Researcher: The target is a C2H2-type domain-containing protein from Penicillium.

Target sequence: MVRYSQHSSYQWYTAQRSTNGLNLPALLAPDNRGYTPLYQGERFCRASNCGKDTLATSTNNLRKHYASKYPELILNAAEGRPITVEETTAIALYTALRDTYDARVAATVEAAALNKPAILHSPYRDEKAS

Starting minibinder: SSEEEFEEEVEEKLEEIEEAFENAIDWIDFAFEILKDKKDKFSPKRFRNAIRQIESQVKFLIKYIEELIEIIEKYLQ

A model of the two together, with the target as the first chain:
Amino acid sequence: MVRYSQHSSYQWYTAQRSTNGLNLPALLAPDNRGYTPLYQGERFCRASNCGKDTLATSTNNLRKHYASKYPELILNAAEGRPITVEETTAIALYTALRDTYDARVAATVEAAALNKPAILHSPYRDEKAS
Amino acid sequence: SSEEEFEEEVEEKLEEIEEAFENAIDWIDFAFEILKDKKDKFSPKRFRNAIRQIESQVKFLIKYIEELIEIIEKYLQ
Repeated sequence: MVRYSQHSSYQWYTAQRSTNGLNLPALLAPDNRGYTPLYQGERFCRASNCGKDTLATSTNNLRKHYASKYPELILNAAEGRPITVEETTAIALYTALRDTYDARVAATVEAAALNKPAILHSPYRDEKAS
Repeated sequence: SSEEEFEEEVEEKLEEIEEAFENAIDWIDFAFEILKDKKDKFSPKRFRNAIRQIESQVKFLIKYIEELIEIIEKYLQ
């Protein structure tokens, strides 16, 4: 059994400089008690249009960021060392983020090589050159 | 060696204990900031959440201390 924190996808996730280019999912719906859960190990804010796009130094500091900037967002309490299902769920999340990011980069590179815009967004060529 | 493995386990556990303690202190500080915020009226909901985070970190601290004791007891067998 591999811990999420030792998995290469998590190491990739924590190596990102910003949320730019990450396809972060929306925050989960609150549970029956009204608490919003986080995935294990999260270090980037997933709130819409959040101005903080940098890696939090710890998941605890990310929780403080939510508590400070989004006071109506009531997080569940931190749950400690993850159990097996939480480990695999976290690994799946970070793997999906990496796969999506890699696919989008590859599409952007291919579109640029073929002089076409990427399908998922419209990156502008360097218009200053014209 | 088994002595080196024991020392590494103890060191890791002490680091986890230290982190939980520091996080609890950070949340206590955040709770005091909520009490001092004069721009907004006091939010019992935000305050309760800060207290719940403190409680969580204290639970981790206790759990990690118990695990450390188990590591020591296992080594001393």

Modeller: The structures and binding outcomes here are all predictions, with no measurements behind them.

Researcher: What does the binder mutation R46K do?

Modeller: The mutant is predicted to bind about as well as the starting design, which remains our template, the best design so far. R46, on the binder's second helix, rests against target P71. Lysine keeps the positive charge, but its placement is uncertain.

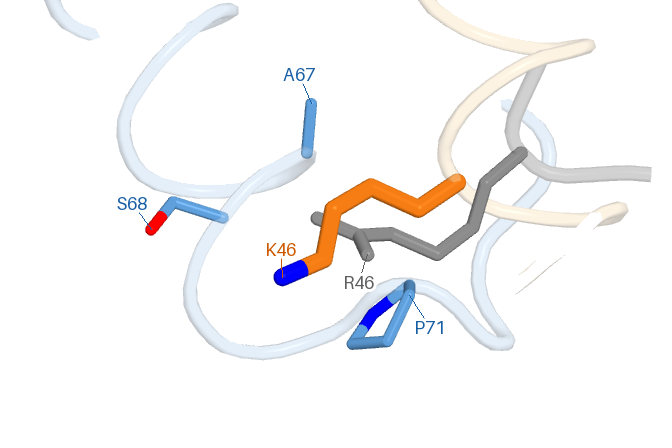
R46K is shown with the old side chain gray, the new one orange, and target A67, S68 and P71 blue. Each close-up shows one of several predicted models, with close polar atoms joined by dashes; the description keeps to bonds found in a majority of the models.

Researcher: And E16D, on the first helix?

Modeller: Predicted binding is essentially unchanged, so the template stays. Binder E16 forms a salt bridge with target R81. Aspartate offers the same charge with less reach, though no reliable pose shows whether the bridge survives.

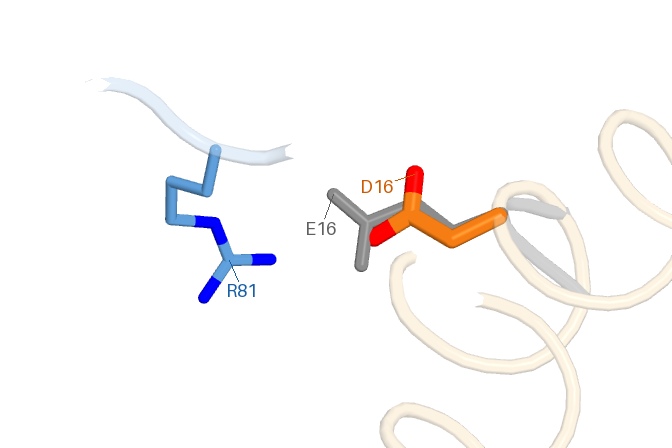
E16D is overlaid on the earlier design's pose beside target R81.

Researcher: What about K13Q+S56T?

Modeller: This is predicted to bind much like the template and is not kept. Binder Q13 replaces a like-charge encounter with target R81 by a hydrogen bond. Binder S56 hydrogen-bonds to the backbone of target A78, whereas threonine lies against A77 and A78. A gain and a loss may cancel.

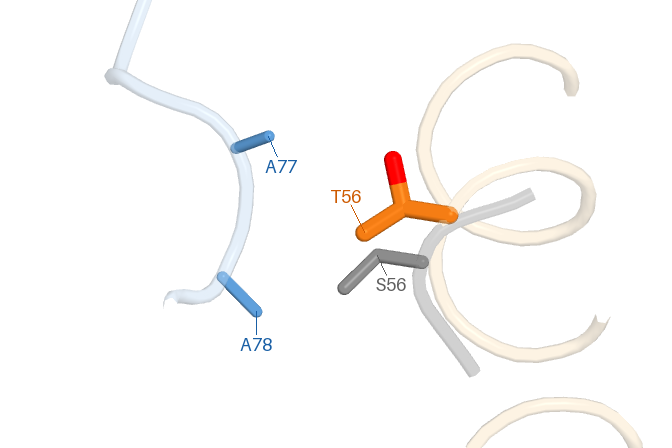
S56T appears with target A77 and A78.

Researcher: How does E16I+D26E fare?

Modeller: It is predicted to bind worse and is dropped. Isoleucine cannot make binder E16's salt bridge to target R81. Binder D26 touches target K64 and pairs with its charge, a fit that a longer acid might disturb. The mutant's pose is uncertain, and either mutation could be responsible.

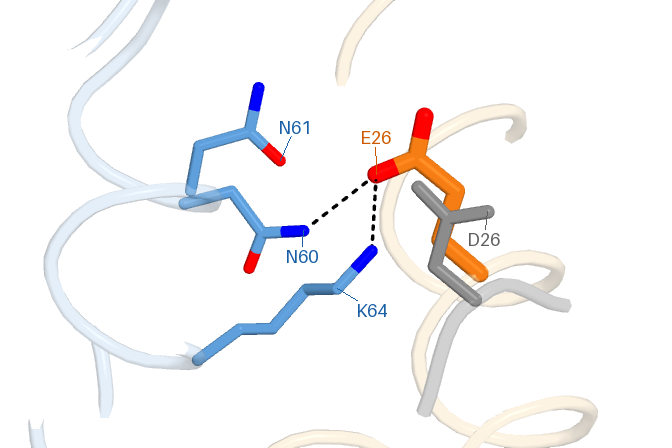
D26E is drawn with target N60, N61 and K64.

Researcher: What happens with W27F+Y64R?

Modeller: Worse binding is predicted, so neither is kept. Binder W27 lies against target N60, R63, K64 and A67 and hydrogen-bonds to that N60. Phenylalanine is smaller and lacks the ring NH. Binder Y64 only grazes target R81, which an arginine might repel. Without a dependable pose, both explanations are tentative.

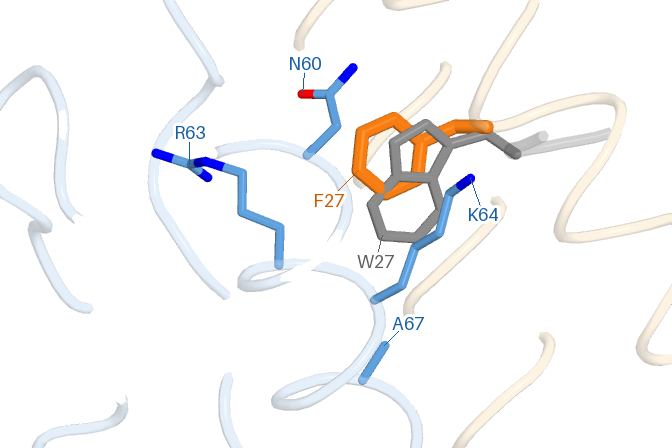
W27F is shown with target N60, R63, K64 and A67.

Researcher: And F30K+R46V?

Modeller: This mutant is also predicted to bind worse and is set aside. Binder F30 covers target A67 and S68, while binder R46 meets target P71. Replacing an aromatic face with a charge may suit those small residues poorly, but the new pose is unresolved and valine could contribute.

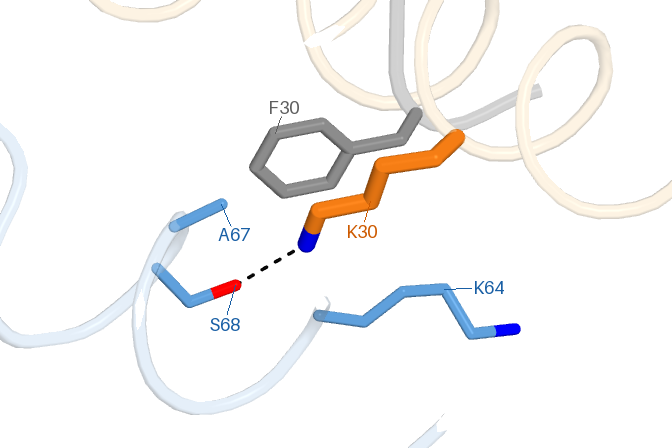
F30K appears with target K64, A67 and S68.

Researcher: What does Q53E do?

Modeller: It is predicted to bind better and becomes the template. On the binder's second helix, Q53 hydrogen-bonds to the backbone of target N76. Glutamate instead forms a salt bridge with target R63. The two side chains are similar in size, so charge pairing is the likely benefit.

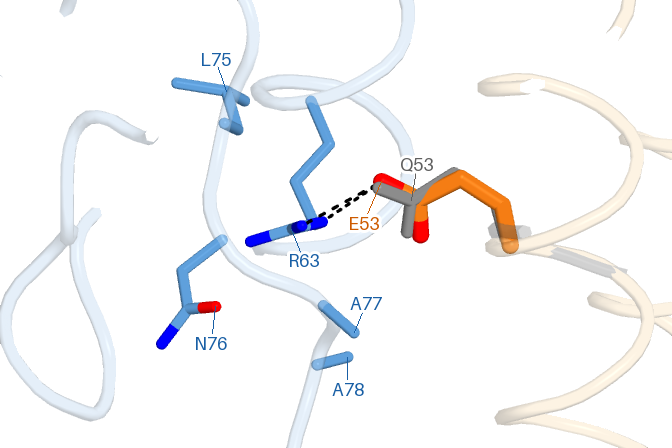
Q53E is drawn with target R63 and L75 through A78.

Researcher: What about S56V+Q57F?

Modeller: The pair is predicted to bind worse, and the template stands. Valine touches target A77 and A78 but lacks serine's hydrogen bond to the A78 backbone. Binder F57 leans on A78, which glutamine only brushed. Elsewhere, binder N23 leaves target N60, while binder E12 gains a salt bridge to target R81. Lost polar bonding may matter, but no single cause is isolated.

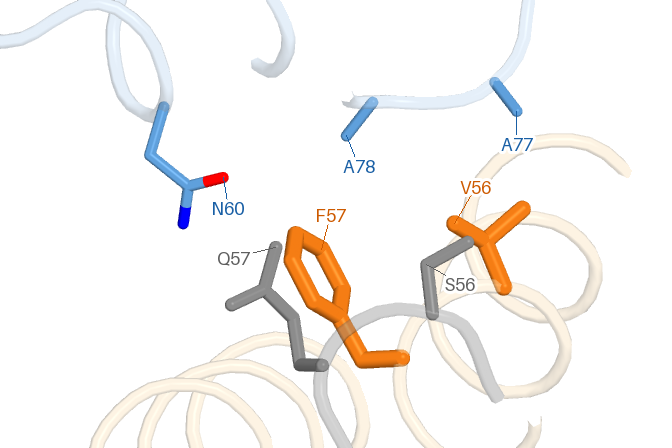
S56V+Q57F is shown with target N60, A77 and A78.

Researcher: How does K45L+R46N+Q57Y+F60I compare?

Modeller: Predicted binding stays level, so none is carried forward. Binder position 45 moves from target I74 to P71 and E72, and binder N46 still meets P71. Binder Y57 gains a hydrogen bond to target N60, while binder I60 covers target A78, E79 and G80 as phenylalanine did. The contacts do not explain why added hydrogen bonding brings no net gain.

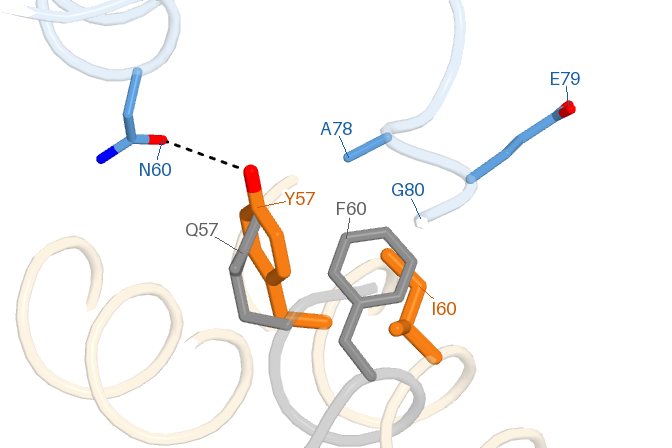
F60I and Q57Y appear with target N60, A78, E79 and G80.

Researcher: And F60N in the binder?

Modeller: Better binding is predicted, and it joins Q53E in the template. Phenylalanine lies against the target loop from A78 to G80, whereas asparagine hydrogen-bonds to the backbone of both those residues. Their exposed backbone probably suits a polar partner. Binder D26, N49 and R52 also gain hydrogen bonds, respectively to target N60 and the backbone of P71 and L75.

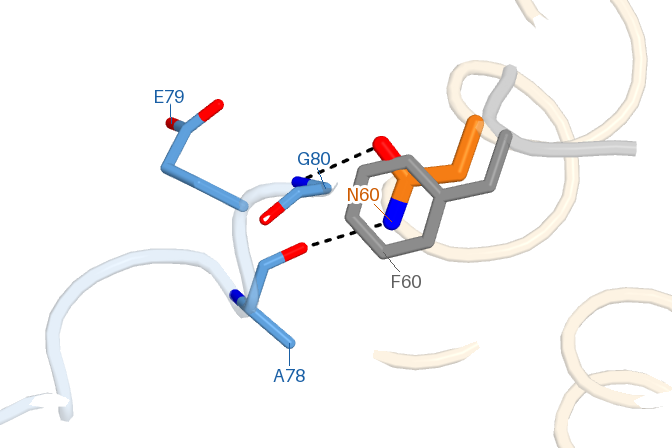
F60N is drawn with target A78, E79 and G80.

Researcher: What does K45R do?

Modeller: It makes little difference to predicted binding, and lysine stays. Binder K45 forms a salt bridge with target E72, while arginine settles against target P71. That bridge therefore seems replaceable.

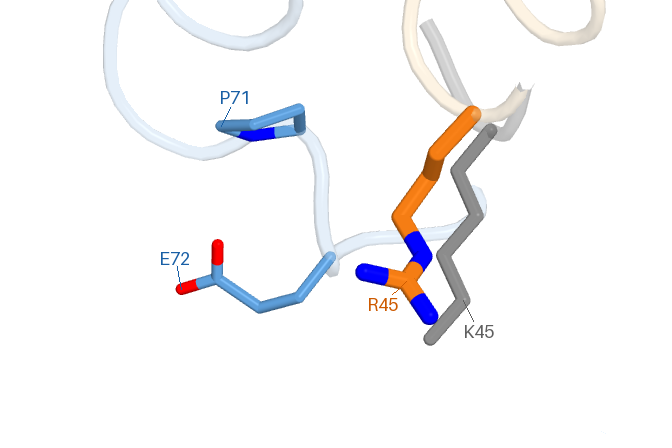
K45R is shown with target P71 and E72.

Researcher: And R46A?

Modeller: The mutant is predicted to bind about equally well and is not adopted. Binder R46 rests on target P71, but alanine scarcely reaches P71 or A67. Binder K45 picks up a P71 contact, which may compensate.

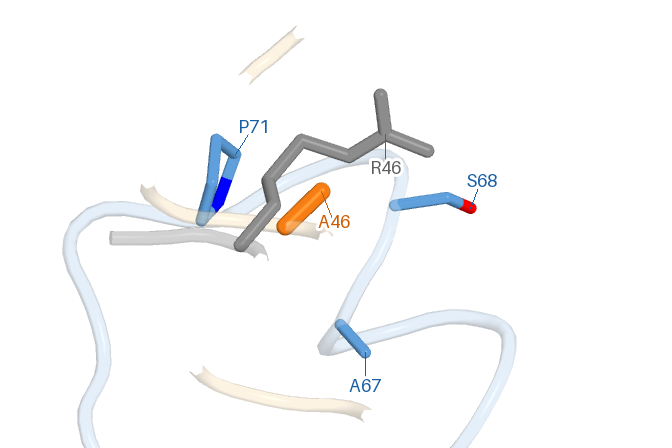
R46A appears with target A67, S68 and P71.

Researcher: What happens with N49E?

Modeller: It is predicted to bind worse, so asparagine stays. Binder N49 hydrogen-bonds to the backbone of target P71 and L73. Glutamate rests on target I74 instead, and binder R52 loses its bond to the target L75 backbone. A carboxylate cannot donate hydrogen bonds, and its charge probably sits poorly near backbone carbonyls.

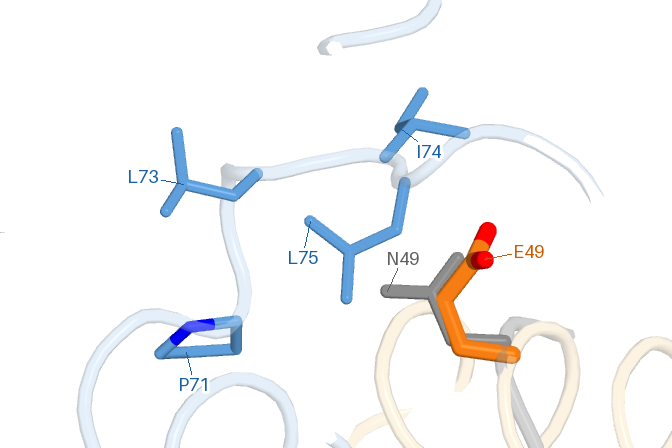
N49E is drawn with target P71, L73, I74 and L75.

Researcher: How about K13V+E16D?

Modeller: This mutant is predicted to bind better, and both mutations enter the template. Valine hardly touches target R81 but removes a positive charge beside it. Binder D16 keeps the salt bridge, and binder Y64 now lies against R81. Relief of repulsion is plausible, since E16D alone was neutral on an earlier template. Yet K13Q+S56T removed that charge without a gain, so the explanation is incomplete.

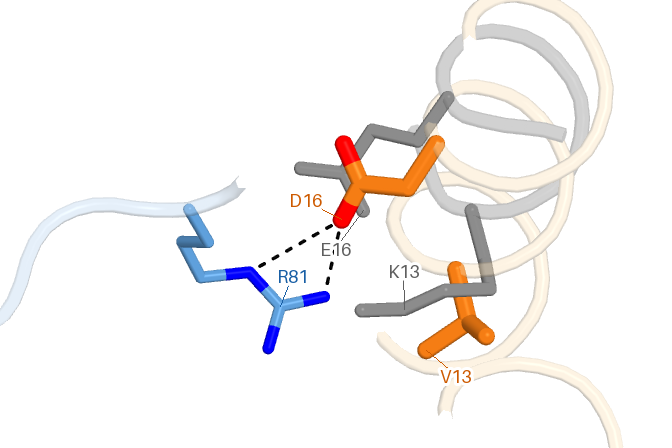
K13V+E16D is shown with target R81.

Researcher: What does N60S do in the binder?

Modeller: Predicted binding holds steady, and the template is unchanged. Here asparagine hydrogen-bonds to the target backbone at A78, and serine does so at G80. Binder S56 takes up the A78 bond, while binder Y64 shifts from target R81 to G80. Either small polar residue appears to serve.

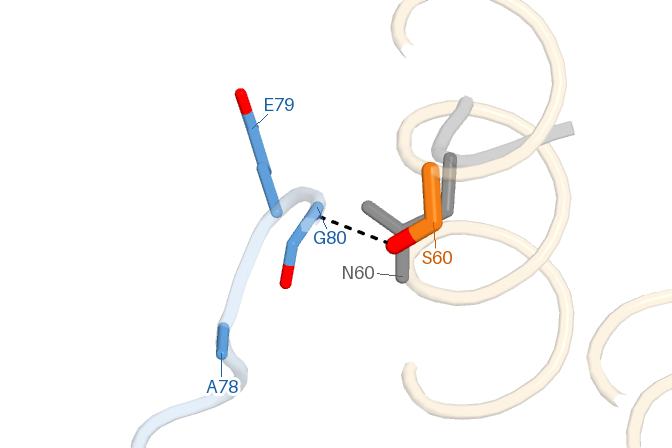
N60S appears with target A78, E79 and G80.

Researcher: And Y64K?

Modeller: The prediction is worse binding, so tyrosine remains. Binder Y64 lies along target R81 and hydrogen-bonds to its backbone. Lysine gives up both contacts and puts a positive charge near that arginine, which probably explains the decline. Binder N60 also loses its bond to target A78.

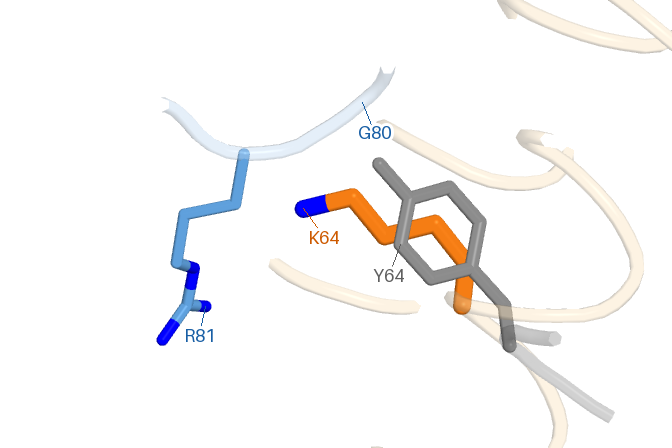
Y64K is drawn with target G80 and R81.

Researcher: What about D29Q+K41P+N49I+S56A?

Modeller: The combination is predicted to bind better and becomes the template. Binder I49 exchanges a hydrogen bond to the target P71 backbone for nonpolar contact with A67 and P71. Binder position 56 only skims target A78 before and after, and neither position 29 in the first helix nor 41 in the loop makes a lasting contact. Binder F30 and R46 gain contacts on the target helix, while R48 and R52 lose contacts with target loops. A snugger hydrophobic fit may help, but no mutation can be credited alone.

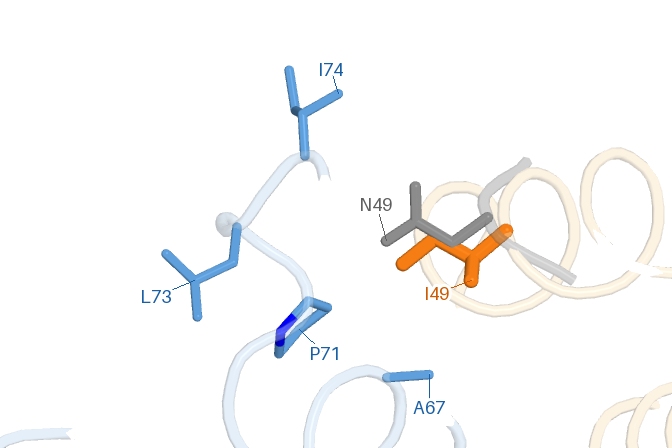
N49I is shown with target A67, P71, L73 and I74.

Researcher: How does E12K+R52H fare?

Modeller: No appreciable change in binding is predicted, and neither is kept. Binder E12 loses its salt bridge to target R3, and binder R52 its light touch on target Y35 and I74. Neither replacement engages the target consistently, suggesting those contacts are peripheral.

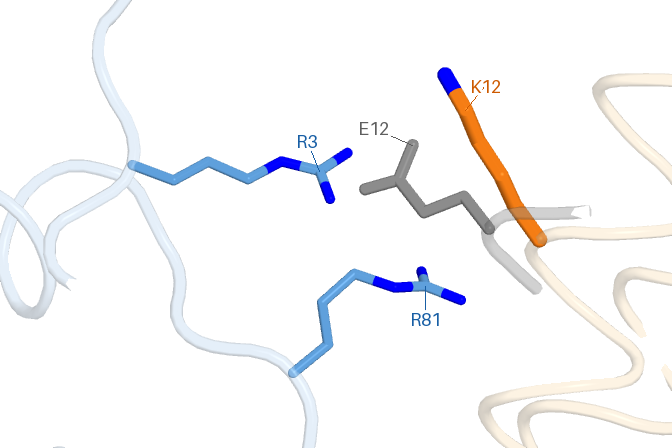
E12K appears with target R3 and R81.

Researcher: Which design is best overall?

Modeller: The one carrying K13V+E16D+D29Q+K41P+N49I+Q53E+S56A+F60N. It is predicted to bind far better than the start, with a confidently modelled interface.

Final sequence: SSEEEFEEEVEEVLEDIEEAFENAIDWIQFAFEILKDKKDPFSPKRFRIAIREIEAQVKNLIKYIEELIEIIEKYLQ

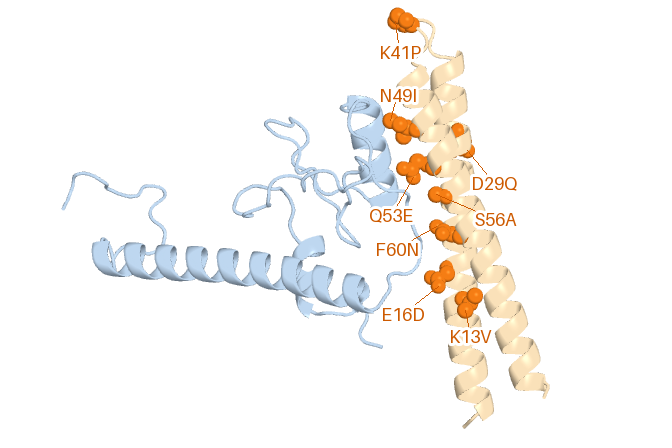
The whole final complex shows the target pale blue, the binder pale orange, and side chains that differ from the start as orange spheres.

Researcher: What does this target want from a binder?

Modeller: The predictions favor acids facing its basic residues: binder E53 at target R63, D26 at target K64, and D16 and E67 at target R81. Of these, E53 has the most direct support.

Against the target helix, they favor keeping binder W27 and F30 as broad aromatic surfaces, although each was changed only alongside another mutation. Binder position 49 accommodates isoleucine against target A67 and P71, or asparagine bonding to the nearby backbone. Along the target loop from A78 to R81, they favor a small hydrogen-bonding residue at binder position 60, asparagine or serine, and tyrosine at 64.

Binder positions 12, 45, 46 and 52 appear more tolerant. The predictions argue against glutamate at 49, positive charge at 64 and, less certainly, losing the acid at 16 or making both 56 and 57 larger and hydrophobic.